The target was the cytochrome b5 heme-binding domain of human neudesin.

Target sequence: VRLFTEEELARYGGEEEDQPIYLAVKGVVFDVTSGKEFYGRGAPYNALTGKDSTRGVAKMSLDPADLTHDTTGLTAKELEALDEVF

Its binding site combined aromatic residues (F30, F38, Y39, Y45) and aliphatic ones (V32, L48, V57, M60, L62, V85) with the acidic D63 and E84. The binder was a 92-residue minibinder that met this surface mainly through strands and loops.

Starting sequence: MLERDVTLANGDDVRIELDAERDGDDVRFDARARNETTGREARRTFTVPLSEAESVNLLAYPVWLENSNGKLLPVWPSFGRSRLRRLLRRLQ

A model of the two together, with the target as the first chain:
């Protein structure tokens, strides 16, 4: 298991065609390169990549305030949605 | 078929479904999301090798769905490992 610093993870936000695309949920890094159509440069869900996007995944949200790992205030249903990732 | 319901922050109710069929040495997944509030639906199929199906990374296969305000939202057809394993056992 490779641990990524925030700086290292940020390098995999879909800006470079020849790099994999990563995002993290609850600190676990997922390779989403197969979803480049959605996650790549200029694509609709790119904002979730290159960082721990736990909150956005739990809330199914691309709102700027939700592009973070912070789980403060998540409802029980949103926390259950996170469990379905694993 | 696996299914679960999600209520979005704006109050919309979304149903998420995932089914699978064996295609030779591959598994073909059929993911579907339906916004029950708007009646809109998004669907996506994708294929992975049978040997990798139980460990499939479902975050890599989002579908898109429109909420009642017209905003496109990311939807993942993710289901926990044990539920996914039960679905795949039916193909053996």
């Amino acid at each position: 298991v490779r641990l990524f610093t925030e700086e290292e993870l940020a390098r995999y936000g879909g800006e470079e065609e020849d790099q994999p695309i990563y995002l993290a949920v609850k600190g676990v890094v997922f390779d989403v390169t197969s979803g480049k159509e959605f996650y790549g440069r200029g694509a609709p869900y790119n904002a979730l990549t290159g960082k721990d996007s736990t909150r956005g995944v739990a809330k199914m949200s691309l709102d700027p305030a939700d592009l973070t790992h912070d789980t403060t205030g998540l409802t029980a249903k949103e926390l259950e949605a996170l469990d379905e990732v694993f | 078929m696996l299914e679960r319901d999600v209520t979005l922050a704006n109050g919309d109710d979304v149903r998420i479904e995932l089914d699978a069929e064996r295609d030779g040495d591959d598994v073909r997944f059929d993911a579907r999301a339906r916004n029950e509030t708007t009646g809109r639906e998004a669907r996506r199929t994708f294929t992975v090798p049978l040997s990798e199906a139980e460990s499939v990374n479902l975050l890599a296969y989002p579908v898109w769905l429109e909420n009642s305000n017209g905003k496109l939202l990311p939807v993942w057809p993710s289901f926990g490992r044990s539920r996914l394993r039960r679905l795949l056992r039916r193909l053996q």

Each candidate was made from, and compared with, the working design, meaning the best sequence up to that point. All structures and effects on binding described here were computed predictions, and none was measured in a laboratory.

## Candidate 1

The first edits were P62→I, P74→W and R81→F. Binder P62 had rested against target F38, Y39 and Y45, and P74 against Y45, M60 and L62, while R81 grazed F86. The edited sequence was predicted to bind far more loosely and was discarded. It could not be placed reliably on the target, possibly because two well-packed prolines had been replaced together.

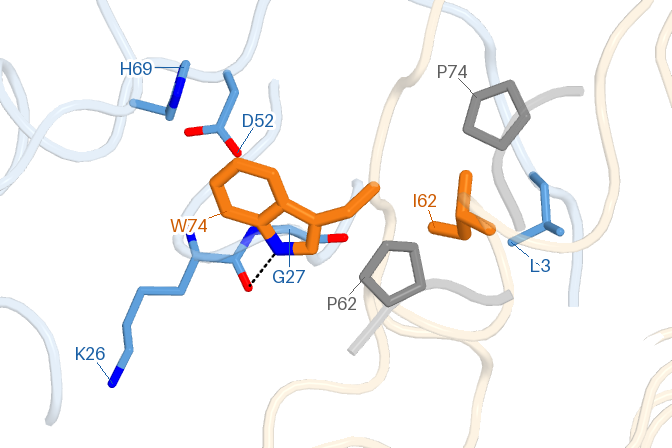
P74→W and P62→I near target L3, K26, G27, D52 and H69, with the old binder overlaid on the new pose (old side chains gray, new orange, target residues blue). Dashes in these pictures mark polar contacts in a single prediction; the text goes by what most predictions agree on, which may be fewer bonds.

## Candidate 2

L73→V shortened a strand residue whose backbone hydrogen-bonded to target Y45. It was predicted to preserve affinity, and the working design stood. Valine lacked that bond and only brushed target M60, suggesting that the bond was dispensable or offset by a new salt bridge from binder R44 to target E37.

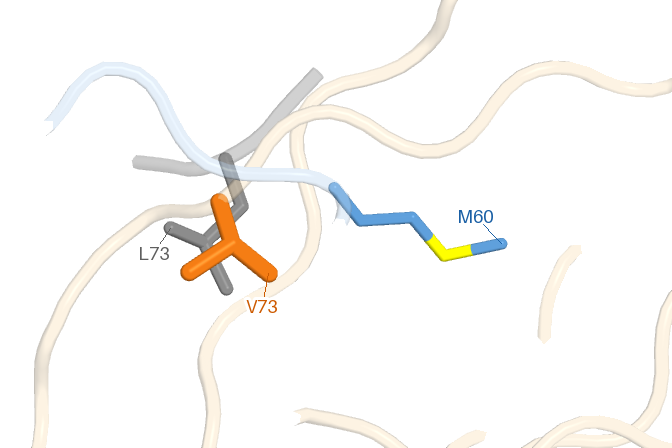
L73→V beside target M60.

## Candidate 3

W64→M replaced a strand tryptophan lying against target F38. This made little difference to modelled binding and was not kept. Methionine lay against target P44 and Y45 instead, apparently trading one nonpolar contact for another.

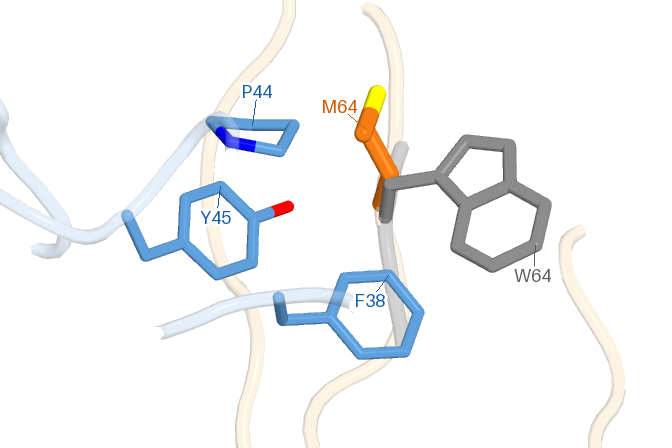
W64→M with target F38, P44 and Y45.

## Candidate 4

L73→F introduced a ring where the binder backbone bonded to target Y45. This sequence was predicted to bind more loosely and was dropped. Phenylalanine contacted target Y45 and M60, but binder R44, N57 and P62 lost their packing against F38, F30 and Y39, respectively. Accommodating the ring may have shifted the binder.

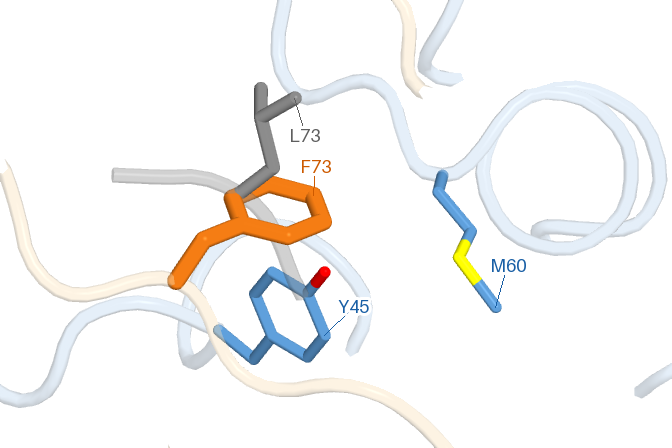
L73→F with target Y45 and M60.

## Candidate 5

L8→V trimmed a first-strand residue in contact with target M60. It was predicted to enhance affinity and entered the working design. Valine still reached M60, while binder L72 gained contacts with target Y45 and L62, so the benefit may have come from repacking nearby.

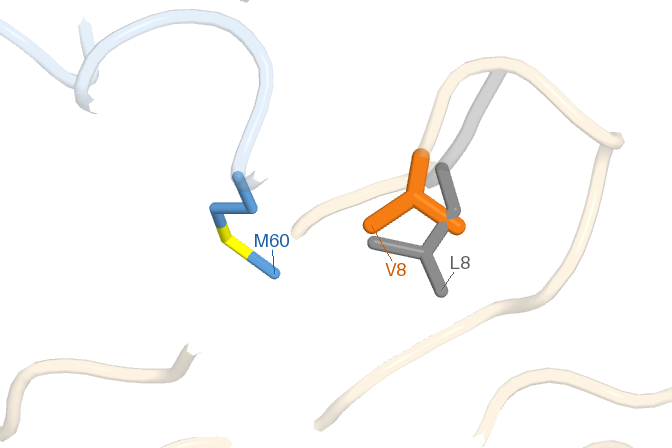
L8→V beside target M60.

## Candidate 6

A9→P, W64→E and F79→M came together. Loop residue A9 had no stable partner, W64 now leaned on target P44, and loop residue F79 shared a backbone hydrogen bond with target E84. The set was a gain for predicted binding and was carried forward. P9 met target K59, E64 lay against F38 and Y45 and hydrogen-bonded to the latter, and M79 only skimmed E84. The added contacts may have helped, but no edit could be credited alone.

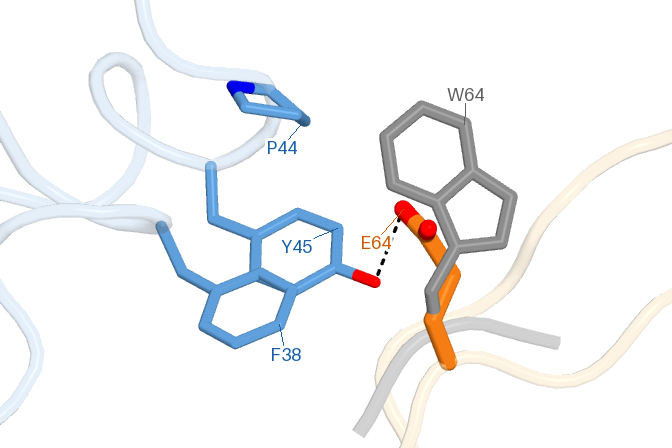
W64→E with target F38, P44 and Y45.

## Candidate 7

The next edits were L59→W, V75→L and M79→N. Loop residue L59 had nestled against target F30 and V85, its backbone bonded to Y39; V75 touched M60, and M79 grazed E84. The sequence was predicted to bind far more loosely and was rejected. No dependable pose emerged. Tryptophan may have been too large for the leucine's space, although it was not tested alone.

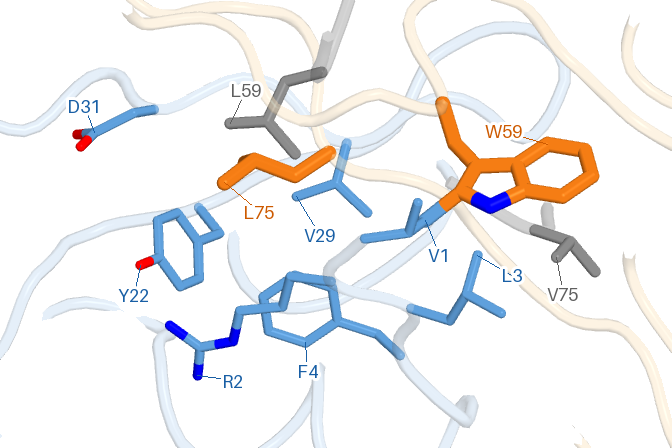
L59→W and V75→L near target V1, R2, L3, F4, Y22, V29 and D31, with the old binder overlaid on the new pose.

## Candidate 8

P62→M altered the proline facing target F38, Y39 and Y45, while M79→F restored the ring near E84. The pair was predicted to reduce affinity and was not retained. M62 kept the same aromatic partners and F79 regained its backbone bond, but binder V6, P9 and R44 lost packing contacts. Proline's rigidity may have helped position the interface.

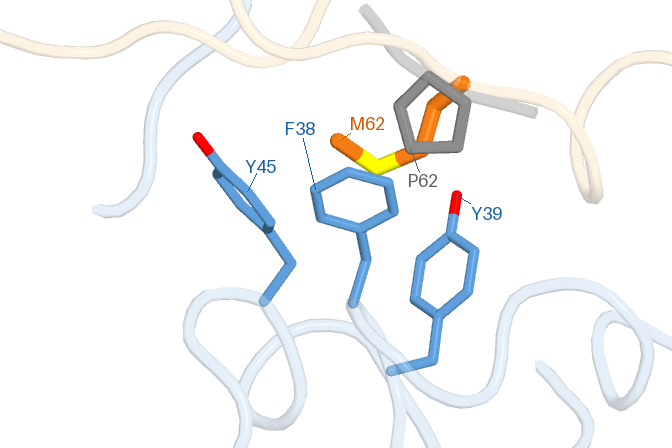
P62→M with target F38, Y39 and Y45.

## Candidate 9

P9→N, L59→I and Y61→N changed loop residues that had contacted target K59, the F30 and V85 pair, and S34, respectively. The result was a large loss for predicted binding, and the edits were dropped. N9 formed new hydrogen bonds and I59 kept leucine's partners, but N61 had no lasting contact, and binder P62 and P74 parted from target Y39 and M60. The polar gains apparently could not repay the lost packing.

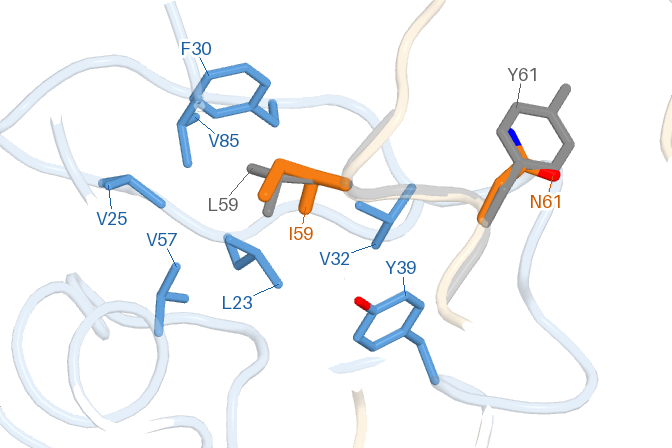
L59→I and Y61→N with target L23, V25, F30, V32, Y39, V57 and V85.

## Candidate 10

N57→V was paired with K71→N. Binder N57 had touched target F30 and bonded to the D31 backbone, while K71 formed a salt bridge with D63. The sequence was predicted to bind about as tightly and was not adopted. V57 kept the F30 contact, but both polar links vanished. They were perhaps minor, or offset by new packing of binder L59 against target L23 and V32.

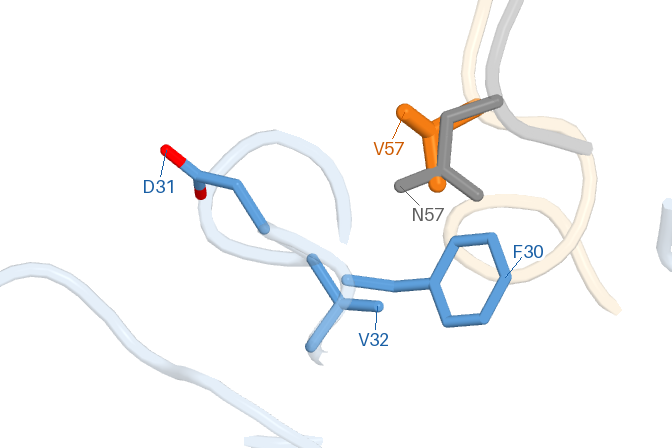
N57→V with target F30, D31 and V32.

## Candidate 11

K71→R, M79→F and R81→G changed the lysine paired with target D63 and residues lightly touching E84 and F86. They were predicted to reduce affinity and were set aside. The salt bridge persisted and F79 bonded to the E84 backbone, so the contacts did not explain the decline. Glycine may have destabilised the binder's helix.

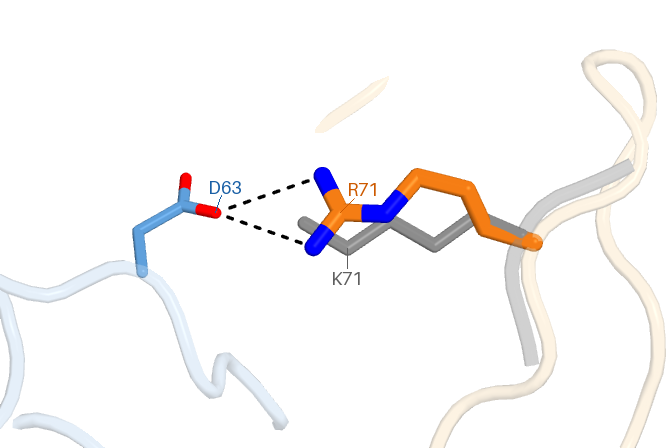
K71→R beside target D63.

## Candidate 12

V8→L restored the original leucine against target M60, and L73→V shortened a residue now only grazing Y45 and M60. This was a slight gain for predicted binding, and both edits joined the working design. The contacts were unchanged and offered no explanation. Since valine had earlier been favored at position 8 and neutral at 73, these effects seemed to depend on context.

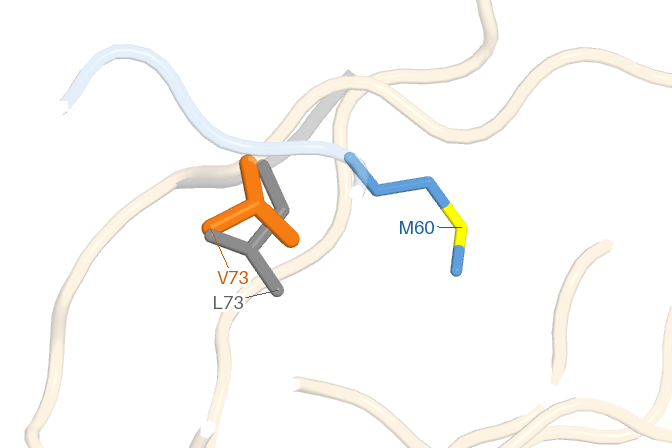
L73→V beside target M60.

## Candidate 13

Y61→R and E64→L replaced the tyrosine resting on target S34 and the glutamate that touched F38 and bonded to Y45. The sequence was predicted to bind far more loosely and was discarded. R61 scarcely reached S34, L64 moved to P44 and Y45, and binder L59 lost target V85. Because position 64 had tolerated nonpolar residues, losing the tyrosine seemed the likelier cause.

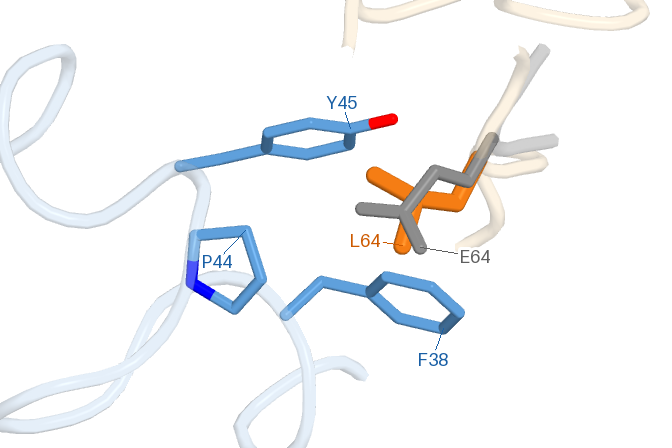
E64→L with target F38, P44 and Y45.

## Candidate 14

T7→F, A60→N and E64→M were combined. Binder T7 had brushed target M60, A60 sat against V32, and E64 engaged F38 and Y45. The edits were predicted to reduce affinity sharply and were not kept. F7 grazed target K77, M64 packed without the Y45 hydrogen bond, and N60 bonded to the D31 and G35 backbones. Binder L8, N57 and Y61 lost packing, perhaps because the larger residue at 60 displaced its loop.

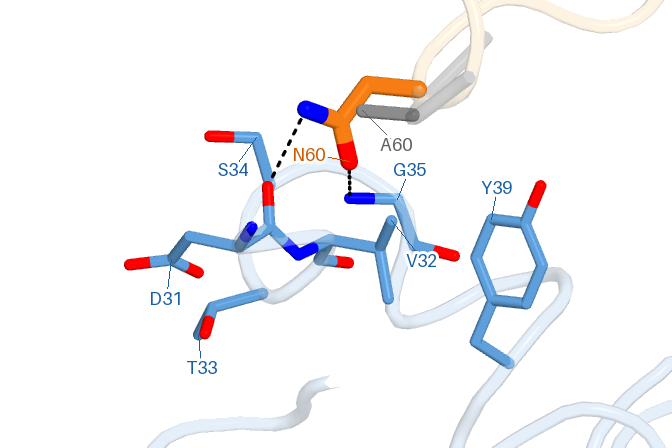
A60→N with target D31, V32, T33, S34, G35 and Y39.

## Candidate 15

Binder edits D30→H and R34→Y changed strand residues without stable target contacts, while E64→P removed the glutamate engaging target F38 and Y45. The set was roughly neutral for predicted binding, and the working design stood. H30 and Y34 stayed off the interface. P64 retained F38, and the backbone of binder V73 bonded to Y45, possibly compensating for the glutamate.

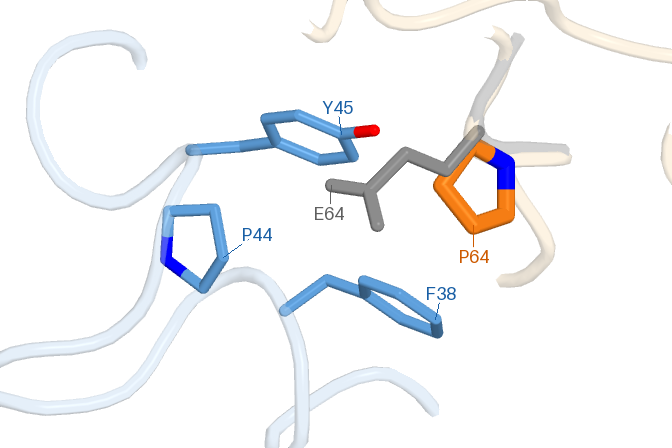
E64→P with target F38, P44 and Y45.

## Candidate 16

A60→Y, G80→Q and R81→Y altered the alanine against target V32, the glycine whose backbone bonded to E84, and the arginine skimming F86. The sequence was predicted to bind far more loosely and was rejected. Its placement was uncertain, although crowding at the formerly small positions 60 and 80 was a plausible cause.

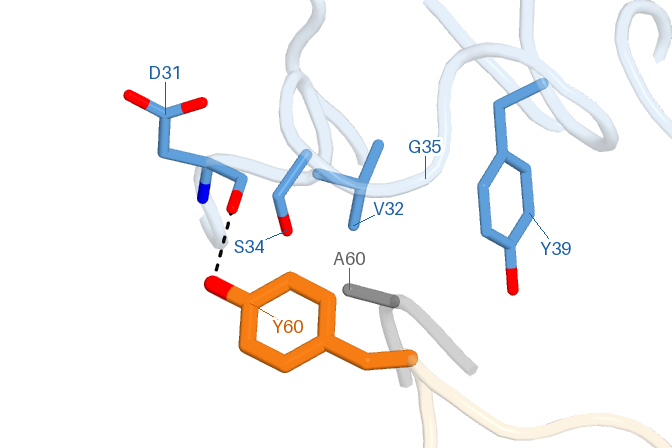
A60→Y with target D31, V32, S34, G35 and Y39.

## The resulting design

Candidate 12 was the best overall, with a confidently modelled interface and far better predicted binding than the start. It carried A9→P, W64→E, L73→V and F79→M.

Final sequence: MLERDVTLPNGDDVRIELDAERDGDDVRFDARARNETTGREARRTFTVPLSEAESVNLLAYPVELENSNGKLVPVWPSMGRSRLRRLLRRLQ

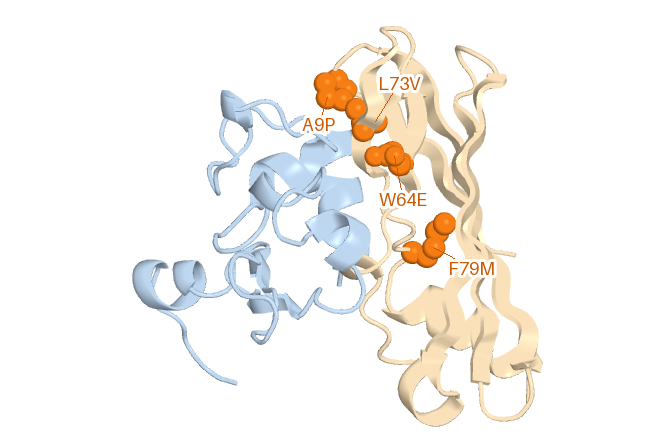
The final complex, with the target pale blue, the binder pale orange and side chains differing from the start shown as orange spheres.

The predictions favored a closely fitted binder loop: leucine at 59 against target F30, V57 and V85, alanine at 60 against V32, tyrosine at 61 over S34, and proline at 62 against F38, Y39 and Y45. Target M60 was covered by nonpolar binder residues, namely V6, leucine or valine at 8, P74, V75 and W76. The last also hydrogen-bonded to target Y39 but was never varied. Binder P9 met target K59, and G80 held E84 through its backbone.

Binder position 64 was more permissive, with glutamate and proline faring similarly, and the polar links at 57 and 71 appeared replaceable. The predictions disfavored phenylalanine at 73, where leucine or valine served. They also disfavored candidates that enlarged 59, 60 or 80, replaced Y61, P62 or P74, or restored F79, although those edits always came with others. Across the series, extra hydrogen bonds did not rescue predicted binding when established packing was lost.